Researcher: The target is a thermonuclease family protein from Roseobacteraceae, possibly a single domain of it: MVDGDTLWLGRIKVRLNGIDAPERGQPRFAAATRALRDVTRGQVVTRRLNGEKSYDRYIGSCFVGSVDVAAFVIASGNALDCARYSGGRYRSLETQEARRYITQAPYC

The starting antibody Fv, numbered sequentially along each chain, is: VH: QVQLQQSDAELVKPGASVKISCKASGYTFTNYYMHWAKQKPEQGLEWIGYINPGNGKTKYNEKFKGKATLTADKSSSTAYMQLNSLTSEDSAVYFCKRSGSDHWGQGTTLTVSS VL: DIQMTQSPASLSVSVGETVTITCRASENIGYDLAWYQQKQGKSPQLLVYAADSLLDGVPSRFSGSGSGTQYSLKINSLQSEDFGSYYCQHEYSYPLTFGGGTRLEIK

A model of the two together, with the target as the first chain:
């Protein structure tokens, strides 16, 4: 695991598109990181990469079965929608707790 | 190779002001918050606040409101912290730290002496 | 504000010994706790984040544990480079606060 919106799949890092999890050093980083770890731990994770790469990461979506992992993390109160990249796709899943404690990244 | 280079040590008199700089390189300056912390000799660390360098918005630890003012200059990729109305209690090492990773400035020692 | 109570304040131990440092939070902070090492005259360096996750490059003799309000940093088989100061910090909400620190000295 890397953090609440980035994970290792084999030898590649995948950044989940359109989700904004707290960065290290900011409130709720640990909770977000654990939420992503818990939903993927011991599970088969399928990926749908969009062809973009950011530095050392591929950009895309990940699924456990039919569950969009990004949607799960947001709905559990551990990340926010990053509307610049999602077009608002996850906004309705945001919780009040997440909005209270999570400081959205400057690029969102 | 992210680097945060802070300004040199300062020796100042009580009542003065000082402005400590933190010059960033190796990343996109406006994509990450810049945090500041205070460490007194033989004491713990205190979080001062952060700045969003892209829009200038700040958040302060209540203990430092009125004492510290955080600013950023996008064109030089430099964050600043101004400390006002200095007293001996402000003598400390001050660090900048980028969000998202474990990158700290080297620290700036401030000595306030009568 | 959430207060972090760290103990012990100092510890004198020999190379090869095992050390445990603890932090208690005044409120439930879940897993939102980090451990830092600081050598004299240097900036802090992250060892453990998210209570129990080791930063890449940190020796496996370091481990973090705990949740809720009680946390520990354990150093197995101390090496000479492990002496210095250690701090916990919560990352649950603003303001971020640090424990008072533990000075680890060679006996």
């Amino acid at each position: 695991m890397v953090d609440g919106d980035t994970l290792w799949l084999g030898r590649i890092k995948v950044r989940l598109n359109g989700i904004d999890a707290p960065e290290r050093g900011q409130p709720r980083f640990a909770a977000a990181t654990r939420a992503l770890r818990d939903v993927t731990r011991g599970q088969v994770v399928t990926r749908r990469l969009n062809g973009e790469k950011s530095y050392d990461r591929y950009i895309g979506s990940c699924f456990v079965g039919s569950v969009d992992v990004a949607a799960f993390v947001i709905a559990s109160g551990n990340a926010l929608d990053c509307a610049r990249y999602s077009g608002g796709r996850y906004r309705s899943l945001e919780t009040q707790e997440a909005r209270r404690y999570i400081t959205q990244a400057p690029y969102c | 190779q992210v680097q945060l280079q802070q300004s040199d040590a300062e020796l100042v008199k009580p009542g003065a002001s000082v402005k400590i700089s933190c010059k960033a390189s190796g990343y996109t300056f406006t994509n990450y918050y810049m945090h500041w912390a205070k460490q007194k000799p033989e004491q713990g660390l205190e979080w001062i606040g952060y700045i969003n360098p892209g829009n200038g918005k700040t958040k302060y630890n209540e203990k430092f409101k009125g004492k510290a003012t955080l600013t950023a200059d996008k064109s030089s990729s430099t964050a600043y912290m101004q400390l006002n109305s200095l007293t001996s209690e402000d003598s400390a090492v001050y660090f900048c730290k980028r969000s998202g990773s474990d990158h700290w400035g080297q620290g700036t020692t401030l000595t306030v002496s009568s | 504000d959430i207060q972090m109570t760290q103990s012990p304040a100092s510890l004198s131990v020999s190379v090869g010994e095992t050390v445990t440092i603890t932090c208690r939070a005044s409120e439930n902070i879940g897993y939102d706790l980090a451990w830092y090492q600081q050598k004299q005259g240097k900036s802090p360096q992250l060892l453990v984040y998210a209570a129990d996750s080791l930063l890449d490059g940190v020796p496996s003799r370091f481990s973090g544990s705990g949740s809720g309000t009680q946390y520990s940093l354990k150093i197995n088989s101390l090496q000479s480079e492990d002496f210095g100061s250690y701090y916990c910090q919560h990352e649950y909400s603003y303001p971020l606060t640090f424990g008072g620190g533990t000075r680890l000295e060679i006996k």

All structures and all effects on binding here come from computation, not measurement.

What happens in the mutant with VH Tyr33Lys?

Modeller: It is predicted to destabilize the complex. In the starting design, our baseline, this CDR-H1 tyrosine rests against the target's Thr103 and Pro106 and hydrogen-bonds to the backbone of Gln104. The mutant has no reliable placement on the target, so its contacts are unknown. A flexible, charged lysine is probably a poor substitute for a flat ring beside a proline.

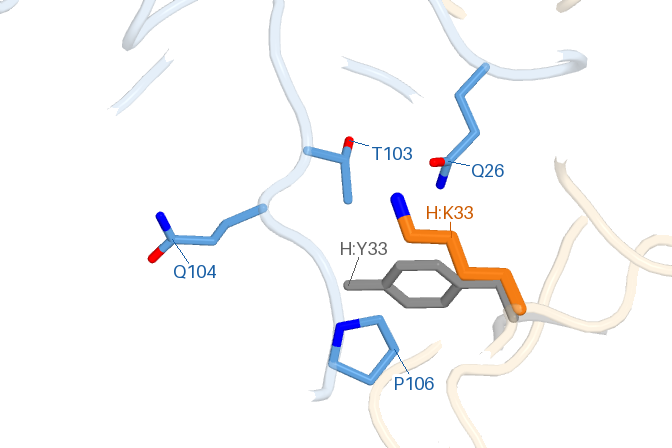
VH Tyr33Lys, overlaid on the baseline's pose near target Gln26, Thr103, Gln104 and Pro106, with the old side chain gray, the new one orange and target residues blue. Each close-up shows one of several predicted models, with close polar atoms joined by dashes; the text goes by what most predictions agree on, which may be fewer bonds.

Researcher: What about VH Ser99Glu, in CDR-H3?

Modeller: That change is predicted to be deleterious. The serine hydrogen-bonds to the target's Glu23. The model cannot settle on a pose for the mutant, but a plausible reason is that a longer, negatively charged side chain would face another acid.

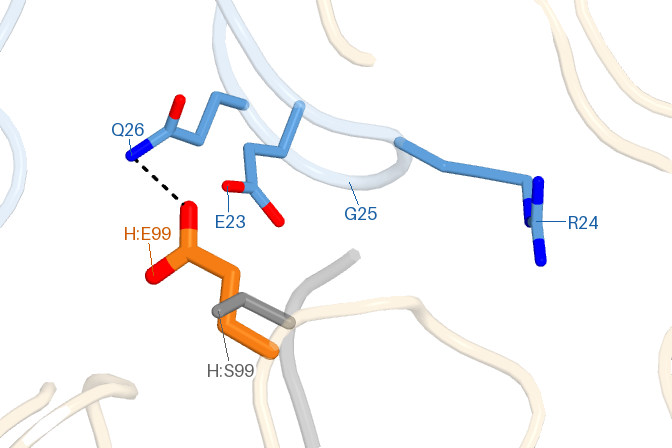
VH Ser99Glu beside target Glu23, Arg24, Gly25 and Gln26.

Researcher: How does VL Tyr31Gly fare?

Modeller: By the model, this mutant is less likely to bind. The CDR-L1 tyrosine lies against Arg34 in a target helix, and aromatic rings make good partners for arginine. Glycine offers no side chain and may also loosen the loop. Both explanations are inferences, since no trustworthy pose emerges.

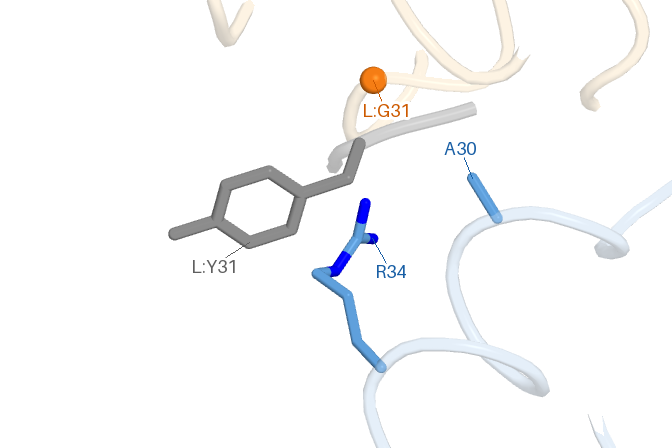
VL Tyr31Gly with target Ala30 and Arg34.

Researcher: And its neighbour, with VL Asp32Asn?

Modeller: The prediction is that it destabilizes the complex. The aspartate hydrogen-bonds to the backbone of the target's Ala30, near the start of that helix, where exposed backbone NH groups tend to welcome a negative charge. Asparagine keeps the size but drops the charge, which may be the problem. The mutant's pose is too uncertain to confirm this, and the baseline stays the same.

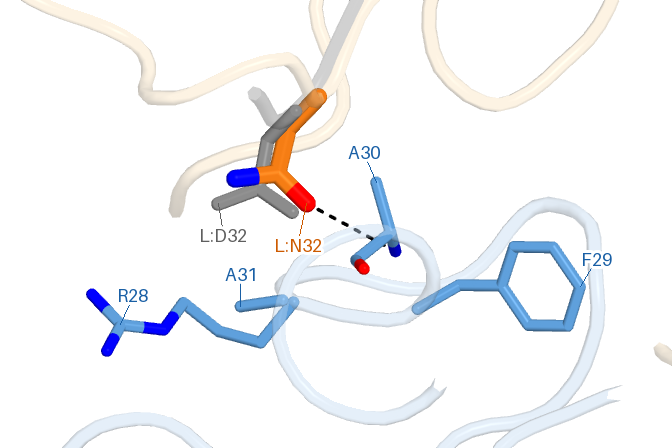
VL Asp32Asn near target Arg28, Phe29, Ala30 and Ala31.

Researcher: What does VH Ser99Thr do?

Modeller: It is predicted to be strongly beneficial, and this mutant becomes the baseline. Where serine hydrogen-bonds to the target's Glu23, threonine instead sits against Gln26. It keeps a hydroxyl and adds a methyl group, so it may fill the space better and steady CDR-H3 without bringing a charge. That small shift in contacts only partly explains so large an effect.

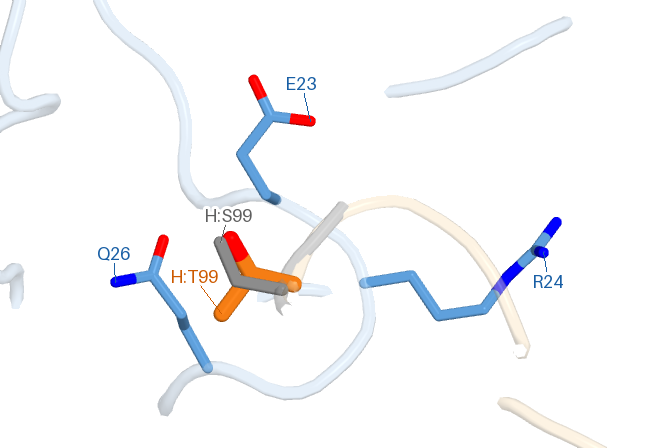
VH Ser99Thr among target Glu23, Arg24 and Gln26.

Researcher: With that threonine in place, how does VL Glu91Met compare?

Modeller: Methionine here is predicted to be deleterious. The CDR-L3 glutamate touches the target's Gly25, and its backbone hydrogen-bonds to the backbone of Arg28. Methionine keeps that bond but leans on Gln26 instead of Gly25.

Elsewhere, VL Tyr94 gains a hydrogen bond to the target's Thr103, while VL Tyr92 loses contact with Tyr101. VL Asp32 also loses the salt bridge it makes with Arg28 in the current baseline. The cost may come from these disturbed neighbours.

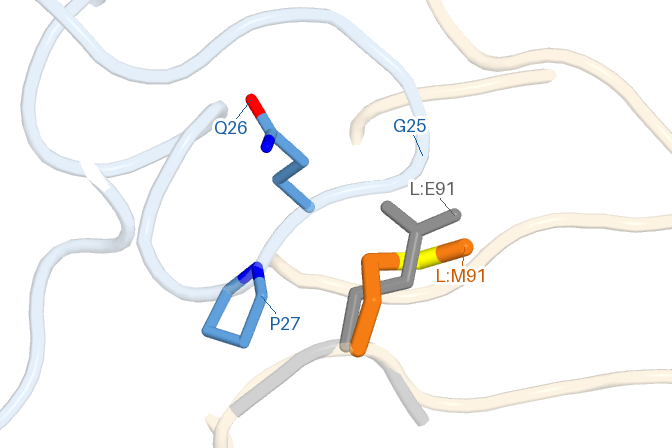
VL Glu91Met next to target Gly25, Gln26 and Pro27.

Researcher: Does VH Asn31Lys make a difference?

Modeller: It is predicted to be neutral, so the asparagine stays. Both side chains rest on the target's Tyr107, which suggests some tolerance of length and charge at this CDR-H1 position. VL Tyr92 again parts from the target's Tyr101, so losing that contact need not be costly.

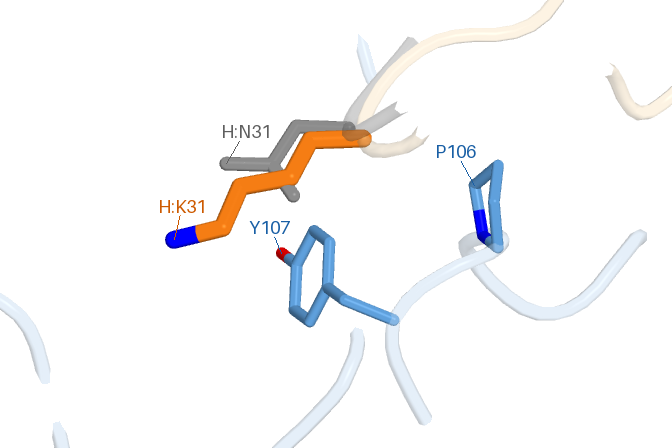
VH Asn31Lys with target Pro106 and Tyr107.

Researcher: What is the effect of VH Gly100His?

Modeller: The mutant is less likely to bind, according to the model. This CDR-H3 glycine makes a backbone-to-backbone hydrogen bond with the target's Arg24. Histidine preserves it and adds contact with Glu23, and VH Thr99 gains a hydrogen bond to Glu23 as well. The contacts therefore do not explain the result. Perhaps the loop needs a shape that glycine adopts more easily.

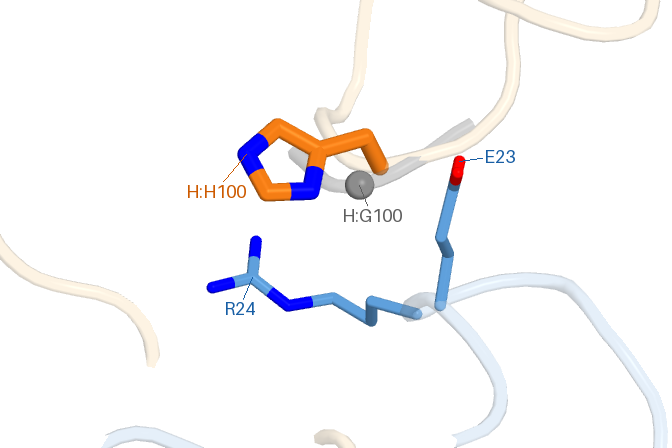
VH Gly100His beside target Glu23 and Arg24.

Researcher: How about VH Tyr33Pro?

Modeller: Proline is predicted to destabilize the complex severely. The change removes the tyrosine that covers the target's Thr103 and Pro106 and bonds to the Gln104 backbone, and the model finds no dependable pose. Together with the lysine result, this suggests that the tyrosine itself matters. Proline may do extra harm by constraining the CDR-H1 backbone and removing its NH.

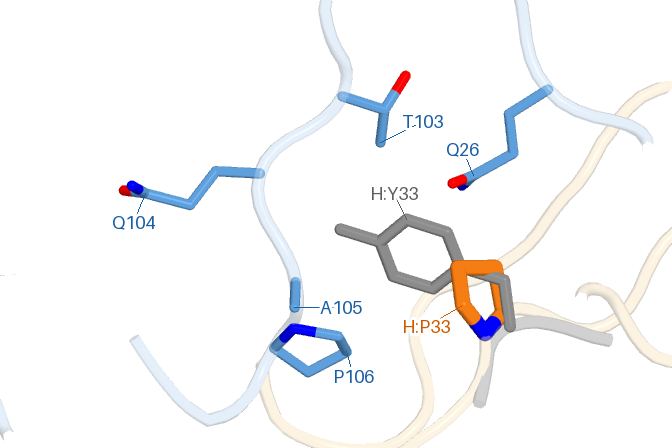
VH Tyr33Pro near target Gln26, Thr103, Gln104, Ala105 and Pro106.

Researcher: What does the model make of VL Glu91His?

Modeller: It predicts a deleterious effect. Like glutamate, histidine touches the target's Gly25 and keeps the backbone bond to Arg28. As with methionine, VL Tyr94 gains a hydrogen bond to Thr103 and VL Asp32 loses its salt bridge to Arg28. That shared loss hints that position 91 influences how VL Asp32 meets the target, though it does not establish the cause.

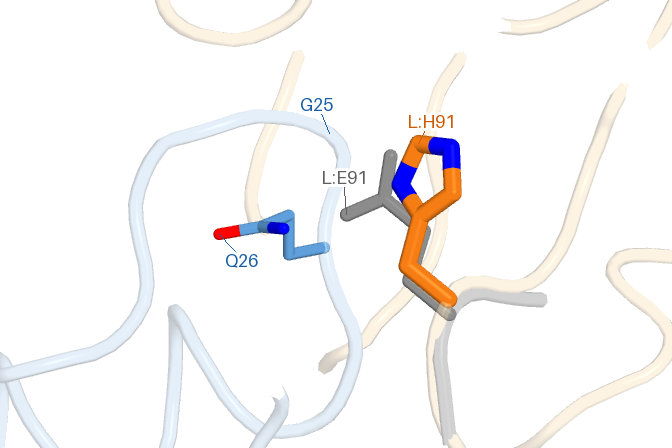
VL Glu91His with target Gly25 and Gln26.

Researcher: And VL Asp32Glu?

Modeller: This change is predicted to stabilize the complex, and it joins VH Thr99 in the baseline. Aspartate makes the salt bridge with the target's Arg28 and a hydrogen bond to the Ala30 backbone. Glutamate gives up the salt bridge, lies along Arg28 and Ala30, and hydrogen-bonds to the backbone of Phe29, Ala30 and Ala31.

Its extra methylene seems to let the carboxylate cap the start of the helix more fully. That fits the asparagine result too: the charge appears useful, and the longer reach places it better.

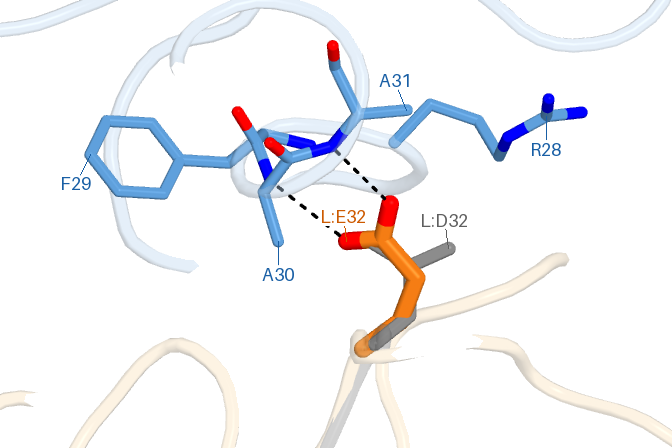
VL Asp32Glu among target Arg28, Phe29, Ala30 and Ala31.

Researcher: On that baseline, what comes of VL Glu91Ser?

Modeller: The predicted effect is neutral, and the change is not kept. Serine loses glutamate's contact with the target's Gly25 but retains the backbone bond to Arg28. In this setting the glutamate side chain apparently contributes little overall, and the main chain may supply what matters.

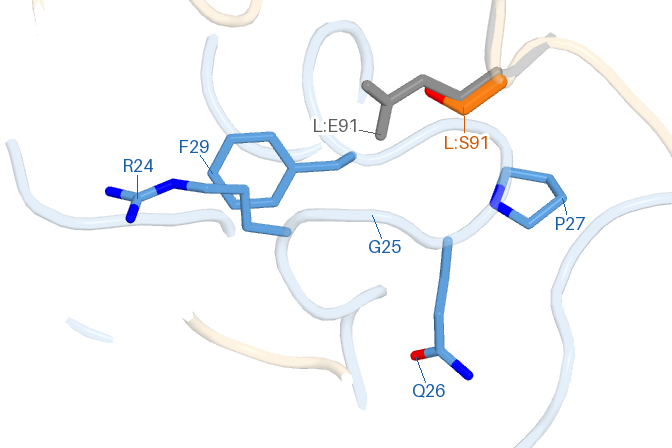
VL Glu91Ser near target Arg24, Gly25, Gln26, Pro27 and Phe29.

Researcher: How does VH Tyr32Phe turn out?

Modeller: By the model, it is about as likely to bind as the baseline, which keeps its tyrosine. That CDR-H1 residue rests against the target's Glu23, whereas phenylalanine loses the contact and only grazes Pro106. Neither the hydroxyl nor this contact with Glu23 seems essential.

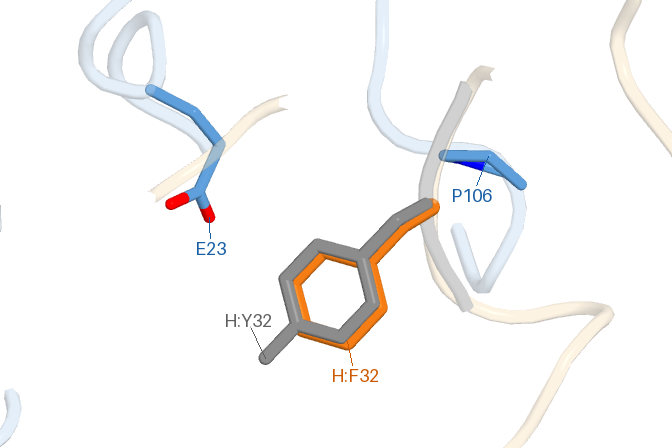
VH Tyr32Phe with target Glu23 and Pro106.

Researcher: What about VL Glu91Phe?

Modeller: This mutant is more likely to bind, by the model, and it becomes the baseline. Phenylalanine keeps the contact with the target's Gly25 and the backbone bond to Arg28, and extends onto Gln26. A broad, nonpolar ring may suit the flat surface that a glycine leaves exposed. Methionine and histidine each touch only one of those neighbouring residues.

VL Tyr94 gains its hydrogen bond to Thr103, but it does so with methionine and histidine too, so that alone cannot explain the benefit. Those mutants also carry VL Asp32, with a salt bridge to lose, while this one carries Glu32. The comparison is therefore not purely between side chains at 91.

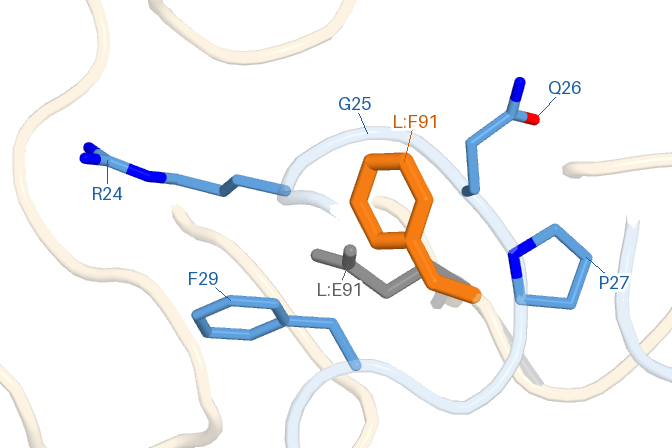
VL Glu91Phe near target Arg24, Gly25, Gln26, Pro27 and Phe29.

Researcher: And VH Tyr32His?

Modeller: It is predicted to be neutral, so the baseline stands. Histidine replaces tyrosine's packing against the target's Glu23 with a hydrogen bond to it. A new hydrogen bond need not be a net gain, since both partners may have to shed water to form it. All the rings tried here perform similarly.

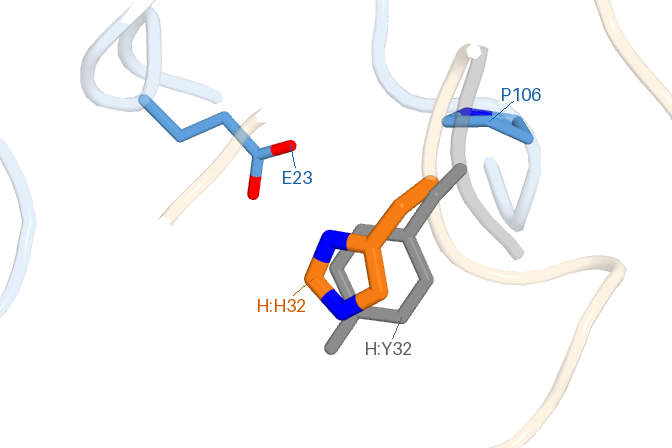
VH Tyr32His beside target Glu23 and Pro106.

Researcher: Which design comes out best overall?

Modeller: The one carrying VH Ser99Thr, VL Asp32Glu and VL Glu91Phe. It is predicted to be far more likely to bind than the starting design, and its interface is modelled with confidence. Its sequence is: VH: QVQLQQSDAELVKPGASVKISCKASGYTFTNYYMHWAKQKPEQGLEWIGYINPGNGKTKYNEKFKGKATLTADKSSSTAYMQLNSLTSEDSAVYFCKRTGSDHWGQGTTLTVSS VL: DIQMTQSPASLSVSVGETVTITCRASENIGYELAWYQQKQGKSPQLLVYAADSLLDGVPSRFSGSGSGTQYSLKINSLQSEDFGSYYCQHFYSYPLTFGGGTRLEIK

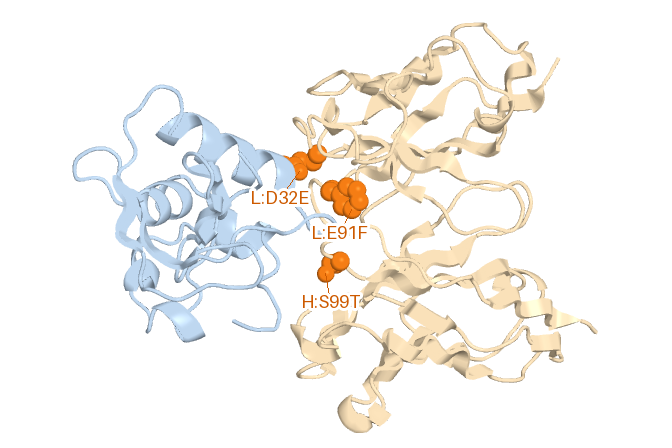
The whole final complex, with the target pale blue, the binder pale orange and the side chains that differ from the start shown as orange spheres.

Researcher: So what does this target want from a binder?

Modeller: The predictions favor a close fit along the target's loop from Glu23 to Arg28. That means a small threonine at VH 99, which in the final model both hydrogen-bonds to Glu23 and touches Gln26. It also means glycine at VH 100, pairing with the Arg24 backbone, and phenylalanine at VL 91, covering Gly25 and Gln26 while its backbone pairs with Arg28.

At the helix, they favor a glutamate at VL 32 that reaches the backbone of Phe29 through Ala31, and a tyrosine at VL 31 against Arg34. On the target's other loop, they favor tyrosine at VH 33 across Thr103, Gln104 and Pro106. VH 31 and VH 32 tolerate the changes tried.

They disfavor an acid at VH 99, histidine's bulk at VH 100, swapping the aspartate at VL 32 for a neutral amide, and giving up the tyrosine at VH 33 or VL 31. Methionine and histidine at VL 91 are also disfavored, at least alongside VL Asp32.